# Design review: a minibinder for a Haloferacales GNAT family acetyltransferase

The surface covered on this GNAT family acetyltransferase from Haloferacales ran from a largely hydrophobic N-terminal region across a set of strands, where aromatic side chains lay among arginines and lysines. A helical minibinder of 75 residues spanned both areas. All complexes described here were modeled, and the binding outcomes were predicted from them rather than measured.

Target sequence: MPALWRLTRTETARRVYDALKARGLTATQMDEYVADAAAADTDRDPPSGVEIRALDPAETRRFEGRYDAFSELRDDETAVCAFDAESGGRDGEGGENGEVADSDLVGYLFLGDPGLTYHVHPLEADVTFPGGYVRRVFVAPEARNRGVATALVSRAVAVAGERGAETVHALVARDNRPSQWTFESVSFRVACTRAYYRVGPWRRRRVKPRS

Starting binder sequence: MTREEILEEIFDLFEEVFEKVLEKLKKDYDENGKDDSGFRDFQYSSMAEMIKLMKLPDDKLEEEYQKMKKEVKEL

Predicted starting complex, target first:
Amino acid sequence: MPALWRLTRTETARRVYDALKARGLTATQMDEYVADAAAADTDRDPPSGVEIRALDPAETRRFEGRYDAFSELRDDETAVCAFDAESGGRDGEGGENGEVADSDLVGYLFLGDPGLTYHVHPLEADVTFPGGYVRRVFVAPEARNRGVATALVSRAVAVAGERGAETVHALVARDNRPSQWTFESVSFRVACTRAYYRVGPWRRRRVKPRS
Amino acid sequence: MTREEILEEIFDLFEEVFEKVLEKLKKDYDENGKDDSGFRDFQYSSMAEMIKLMKLPDDKLEEEYQKMKKEVKEL
């Protein structure tokens, strides 16, 4: 049947597809990326004019008005944040030397310590990582393609290692090539693929080792 | 083969096709910067087809399995 392997996006097929998604169809494949916390790439410098800081959750509440994701930062996580005076506003509101303005924030990620459990909504499953866990990597459009994401992830690996983690983990959708590039460039490798499929009461969950 | 065994084999065939599509998406991005999210649509369409297959009587299900097996082998 050619229809089984048709890569088509006809309007009719899309309407049926959207209706199935609304009725609780789920189909997800994520790769689990892993890096050694002592990897040489943990020393990547940020782009010129960009400063990266690891912040406690209490220090990030002022960002919630600008980036909604911070409302979901857990009290047991660390926010690794990138600040860029050139991209974040250019009004000199950064205060004294060594201080950064809230308007300079152009990127972030959330880092969990080893052993924390996360509910991963696309997988409809709880996952516990034996190392640090990186999630919610974001770089504002005006700061993209300058190495900010790789610098954030590199700093997260360094922070995790300083805190005693042996490994750092991330989950990346298999169709998200830009994100895969980011982790690959910081020497992460794919350890396994996690797949979850649900159609009404029917479910299949698989973990496939990679390598 | 039991009906359940056939259904599991069919699901494995879908996953083989998913791997080939993912390889193409990776290549398209790495070579041309093309960031195409069409895989998710294809994956959902494949699962919708799985629903239809799960409703077939055993003889029709076996027929579709053998057809799919041949088509995937030729990819």

The binder's first helix presented acidic side chains to target R174, R177, R204, R206 and K208. Its second helix lay over target Y17, L25, Y197 and V199, and its third reached the target's N-terminus. Each candidate was made from, and compared with, the incumbent, the best design up to that point.

## 1. E49I

E49I, in helix 2, was predicted to be neutral. The glutamate had only grazed target M1, whereas isoleucine packed against target L7. Binder E71 meanwhile lost its hydrogen bond to the backbone of target M1. The added hydrophobic contact brought no evident advantage, and the starting design remained the incumbent.

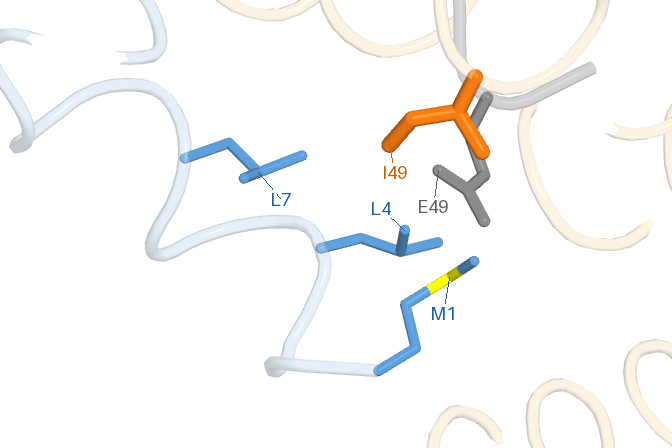
E49I near target M1, L4 and L7, with the old side chain gray, the new one orange and target residues blue. Only one of the repeated predictions is pictured each time, with dashes for its possible hydrogen bonds; the text counts only contacts that most of the models share.

## 2. E15W, Y29T, D41I, Y44W

Predicted binding was weaker with E15W, Y29T, D41I and Y44W, and they were dropped. The model could not place this candidate reliably, so its contacts were unknown. The mutations removed the carboxylates that had paired binder E15 with target R206 and K208, and binder D41 with target R14. Losing these while adding bulky tryptophans could have explained the decline.

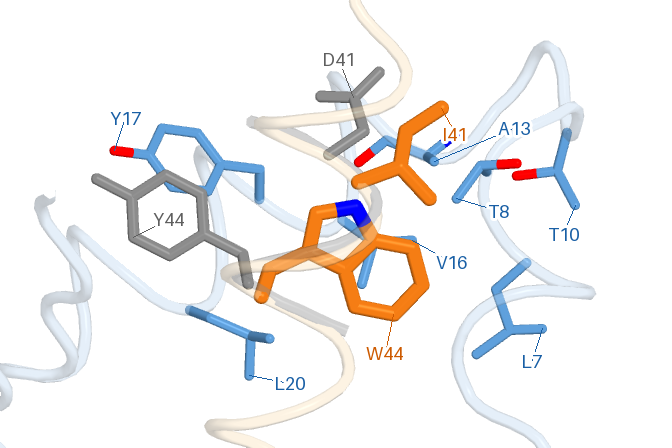
Y44W and D41I beside target A13, V16, Y17 and L20.

## 3. V17A, K26I, G38E, D41A

Together, V17A, K26I, G38E and D41A left predicted affinity about the same and were not kept. K26I removed a positive charge beside target R177 while preserving packing there. Binder E38 gained a salt bridge to target R9, but A41 gave up the one to target R14. The binder also shifted, and gains and losses may have canceled.

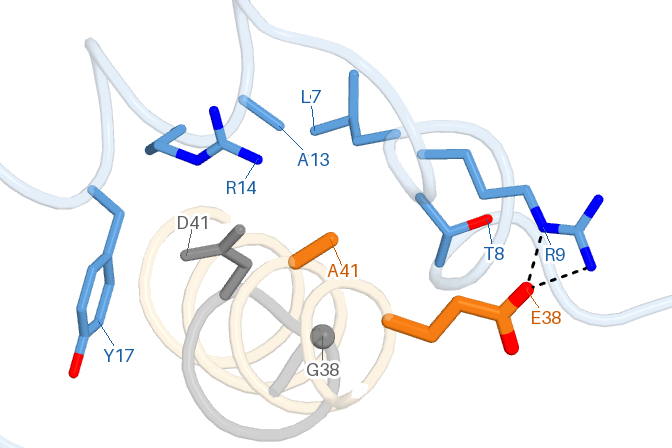
D41A and G38E near target R9, A13, R14 and Y17.

## 4. F11L

Predicted affinity increased greatly with F11L, in helix 1, and this candidate became the incumbent. Phenylalanine had rested against target Y197, W202 and R206; leucine contacted Y197, R204 and R206. Nearby, binder E8 gained a backbone hydrogen bond with target R206, and binder E15 packed against target Y197 and R206. The smaller aliphatic side chain probably let the helix settle more snugly against the strands.

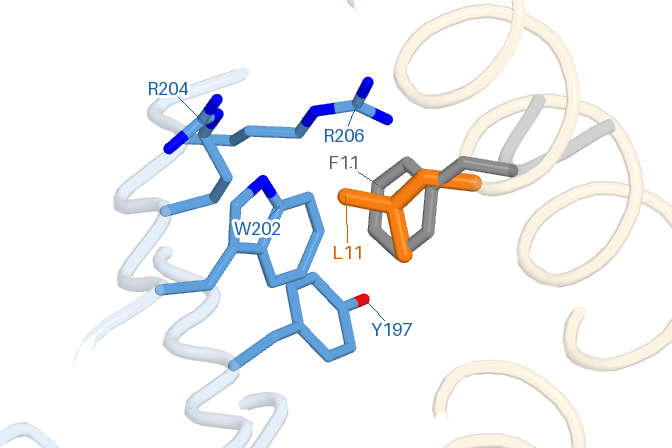
F11L among target Y197, W202, R204 and R206.

## 5. L11F, K26Y, D36K, Y44F

The combination of L11F, K26Y, D36K and Y44F was predicted to impair binding and was set aside. Binder Y26 gained hydrogen bonds to target Q180 and the R174 backbone. However, D36K broke the salt bridge with target R9, and binder F44 retained target Y17 while losing K21, T26 and A27. Restoring phenylalanine at position 11 probably contributed too, given candidate 4.

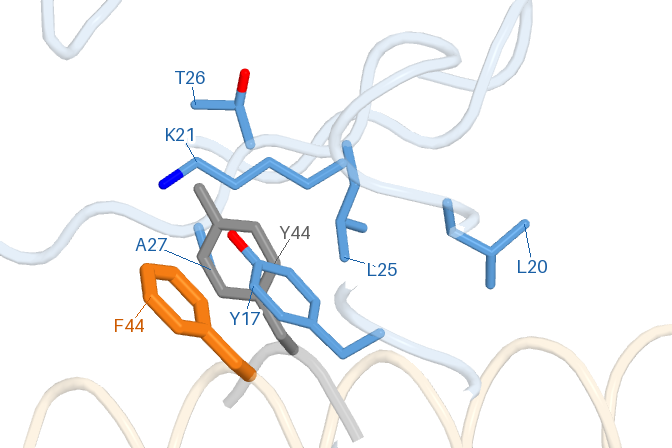
Y44F beside target Y17, K21, T26 and A27.

## 6. F18S, Q43G

With F18S and Q43G, the design was less likely to bind, by the model, and the incumbent stayed. In helix 1, S18 exchanged aromatic packing against target Y197 for a hydrogen bond to target Q29. In helix 2, G43 lost contact with target A27, and the binder moved. Reduced packing or glycine's poor helix propensity could have been responsible.

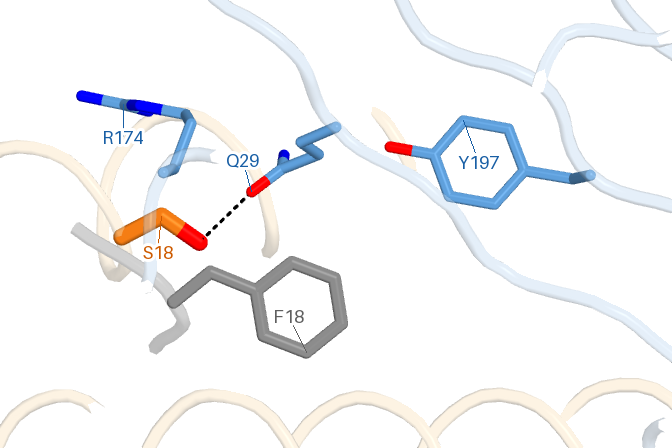
F18S near target Q29, R174 and Y197.

## 7. R40S, M54F

Predicted affinity decreased sharply with R40S and M54F, both in helix 2, and neither was retained. Serine lost the arginine's packing against target Y17. Binder F54 touched target V199 and W202, as methionine had, but elsewhere binder F18 came away from target Y197. A rigid ring replacing a flexible chain may have disturbed the wider fit, although its effect could not be separated from that of R40S.

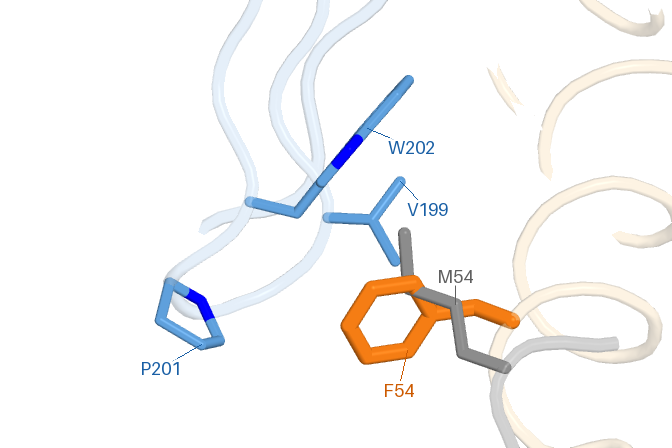
M54F beside target V199, P201 and W202.

## 8. L11I, V17A, F18H, S37G

L11I, V17A, F18H and S37G were jointly predicted to be neutral, leaving the incumbent in place. Binder I11 kept leucine's partners and added target W202, suggesting that another branched aliphatic residue could fit. Binder H18 traded packing against target Y197 for a hydrogen bond to Q29. Serine had made the same trade, so that exchange alone seemed insufficient to explain candidate 6.

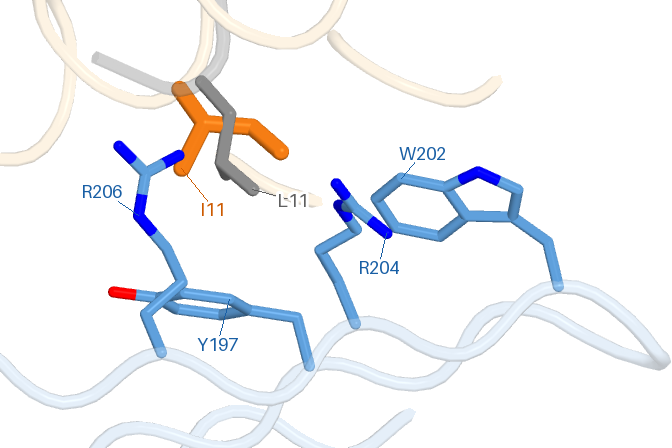
L11I among target Y197, W202, R204 and R206.

## 9. E4I, L22V, Y44F, E49N

Predicted binding was essentially unchanged by E4I, L22V, Y44F and E49N, which were not adopted. E4I removed a salt bridge to target R204, while binder E19 gained one to target R210. Binder V22 still reached target R174, and N49 largely withdrew from target L4. This time binder F44 held target Y17, T26 and A27, so the tyrosine hydroxyl appeared dispensable here.

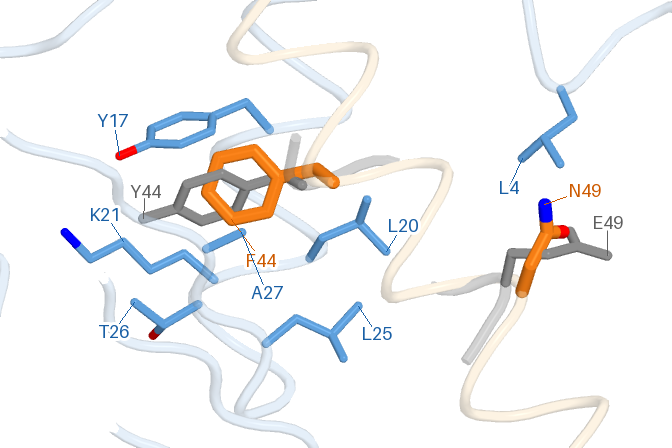
Y44F and E49N near target L4, Y17, T26 and A27.

## 10. E19D, I51A

E19D with I51A was predicted to improve binding, and both joined F11L in the incumbent. In helix 1, glutamate had paired with target R174; the shorter aspartate engaged R174, K208 and R210. In helix 2, alanine surrendered most of isoleucine's packing against target L25 and V199. Better placement of the negative charge within the basic cluster was a plausible cause, though neither mutation was tested alone.

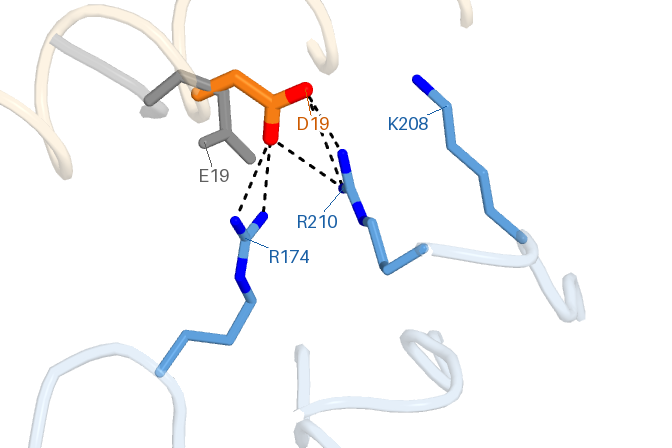
E19D beside target R174, K208 and R210.

## 11. F39S, R40S, Y44N, M54F

Predicted binding was much weaker with F39S, R40S, Y44N and M54F, and the candidate was discarded. At target D175, binder S39 lost most of the ring's packing and S40 replaced a salt bridge with a hydrogen bond. Binder N44 left target L25 and T26 for the helix around target A13. The binder shifted, and its M47 lost target Y197 and V199, suggesting that helix 2 had been unseated.

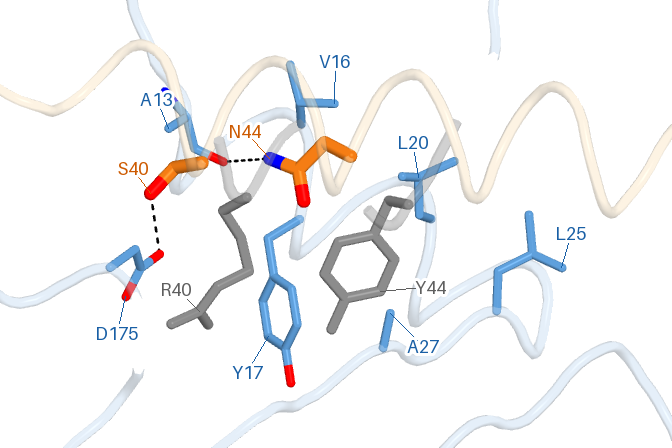
Y44N and R40S near target A13, Y17, L25 and D175.

## 12. L11F, Y44N

Pairing L11F with Y44N was predicted to be strongly deleterious, so the incumbent stood. Binder F11 contacted target W202 in place of R204. Binder N44 hydrogen-bonded to target Y17 but no longer reached L25 or T26. Both a bulkier residue on the strands and a short polar one on the hydrophobic patch could have hurt.

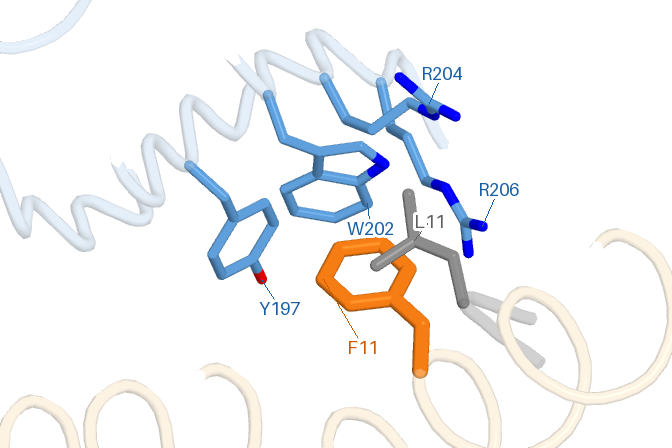
L11F among target Y197, W202, R204 and R206.

## 13. L11F

On its own, L11F decreased predicted affinity greatly, and leucine was retained. The ring kept all of leucine's partners and added target W202. Yet binder E8 lost its backbone hydrogen bond with target R206, and binder D19 its salt bridge to target R210. This mirrored candidate 4 and suggested that the ring made its contacts at its neighbors' expense. L11F could thus have accounted for candidate 12 by itself.

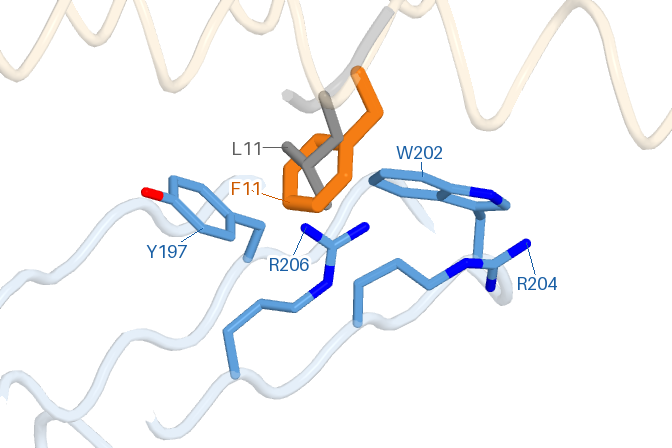
L11F beside target Y197, W202, R204 and R206.

## 14. D36L, D41L, E49D, L75M

The set D36L, D41L, E49D and L75M was predicted to be beneficial and was carried forward whole. Neither binder D36, in a loop, nor D41, in helix 2, had held a stable contact in the incumbent. As leucines they packed against target D175 and V16, respectively. Binder D49 only brushed target L4, and L75M lost contact with target M1. The new leucine packing offered the likeliest explanation, although no mutation was isolated.

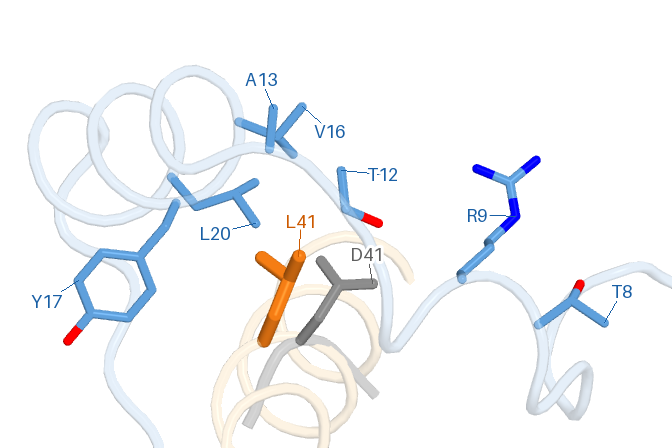
D41L near target A13, V16, Y17 and L20.

## 15. M68T

M68T, in helix 3, made no appreciable difference to predicted affinity and was not kept. Methionine had made no lasting target contact, and threonine only skimmed target P2, consistent with a peripheral position.

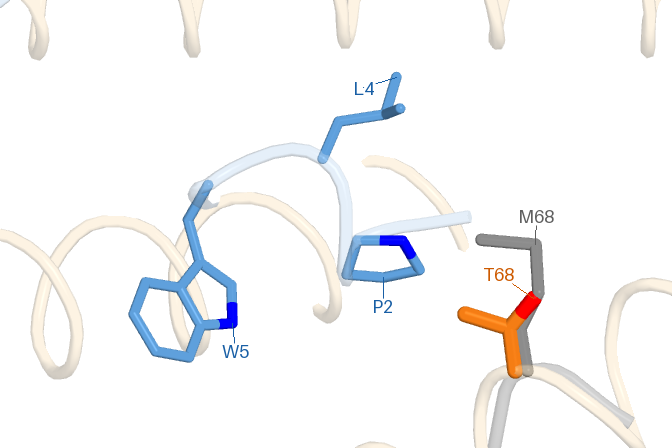
M68T near target P2, L4 and W5.

## 16. F39S, Y44F

By the model, F39S with Y44F made binding less likely, and the incumbent remained. Serine preserved little of the packing against target D175. Binder F44 kept target Y17 and L20 but lost K21, L25, T26 and A27. Because Y44F had been tolerated in candidate 9, the cost may have come from F39S or depended on the surrounding sequence.

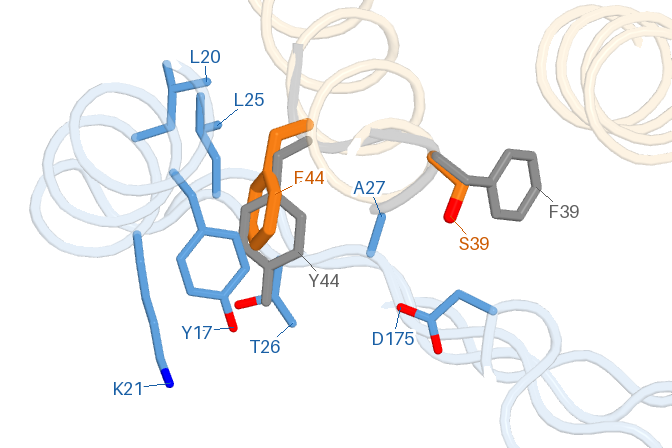
Y44F and F39S beside target Y17, L20, L25 and D175.

## 17. F14M, V17A, S37I, D49E

Predicted affinity held roughly level with F14M, V17A, S37I and D49E, so none was adopted. Binder M14 and I37 gained packing against target M1 and R14, respectively, while A17 lost target W5 and E49 remained marginal. These contacts may have mattered little or offset one another.

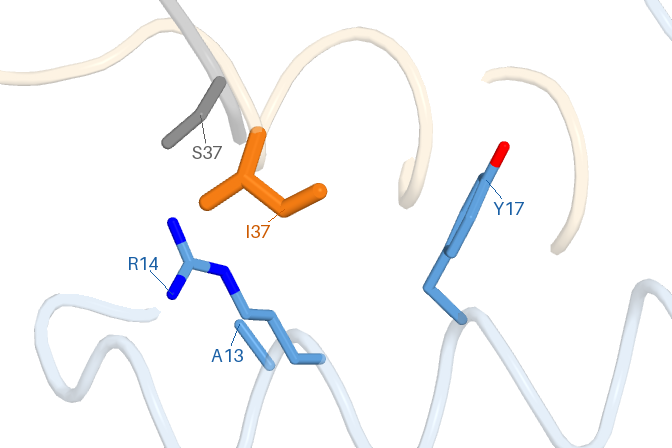
S37I beside target A13, R14 and Y17.

## 18. L41D, Y44L, M47L, E71L

The combined effect of L41D, Y44L, M47L and E71L was predicted to be neutral, and the incumbent was unchanged. Binder D41 exchanged packing against target V16 for a salt bridge to R14, though it also approached the negative charge of target D18. Binder L44 held target K21, L25 and T26, and L47 kept target Y197 and V199, suggesting that leucine could serve at both positions. Binder L71 still touched target W5, without the hydrogen bond.

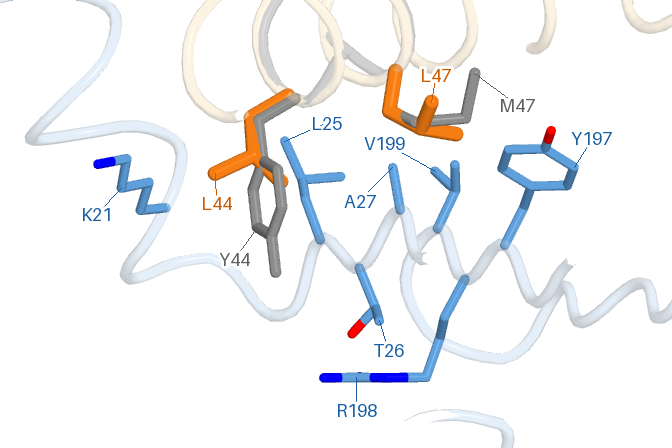
Y44L and M47L near target K21, L25, T26, Y197 and V199.

## The resulting design

Candidate 14 was the best overall, with far stronger predicted binding than the start and a confidently modeled interface. It carried F11L, E19D, D36L, D41L, E49D, I51A and L75M.

Final binder sequence: MTREEILEEILDLFEEVFDKVLEKLKKDYDENGKDLSGFRLFQYSSMADMAKLMKLPDDKLEEEYQKMKKEVKEM

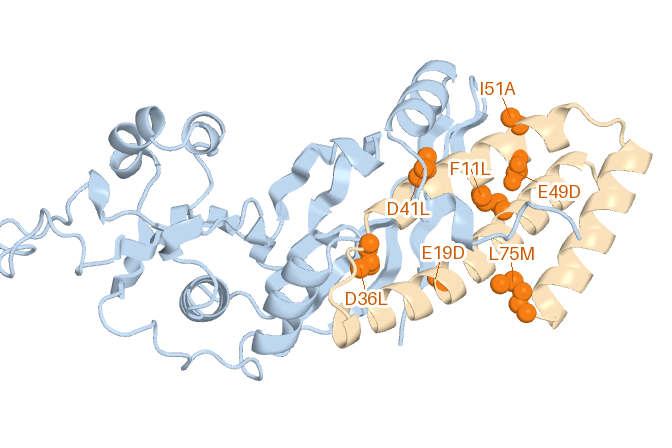
The final complex, with the target pale blue, the binder pale orange and side chains that differ from the start as orange spheres.

## What the target wanted from a binder

The predictions most clearly favored a branched aliphatic residue at binder position 11, against target Y197, R204 and R206. Leucine far outperformed phenylalanine, and isoleucine was tolerated in combination. Around it, the favored designs faced the basic surface with acidic E8, D12, E15 and D19.

Along helix 2 and the preceding loop, the predictions favored substantial hydrophobic side chains: Y44 across target Y17 and L25 to A27, M47 and M54 around target V199, and F39 beside target D175. Leucines at binder positions 36 and 41 belonged to a beneficial set, though aspartate at 41 was also tolerated. Positions 49 and 68 appeared permissive.

The clearest thing to avoid was phenylalanine at position 11. The predictions also disfavored candidates carrying F39S, Y44N, or R40S with M54F, although these were only tested in combinations. Extra contacts at a mutated residue were a poor guide to predicted affinity unless the rest of the interface was considered too.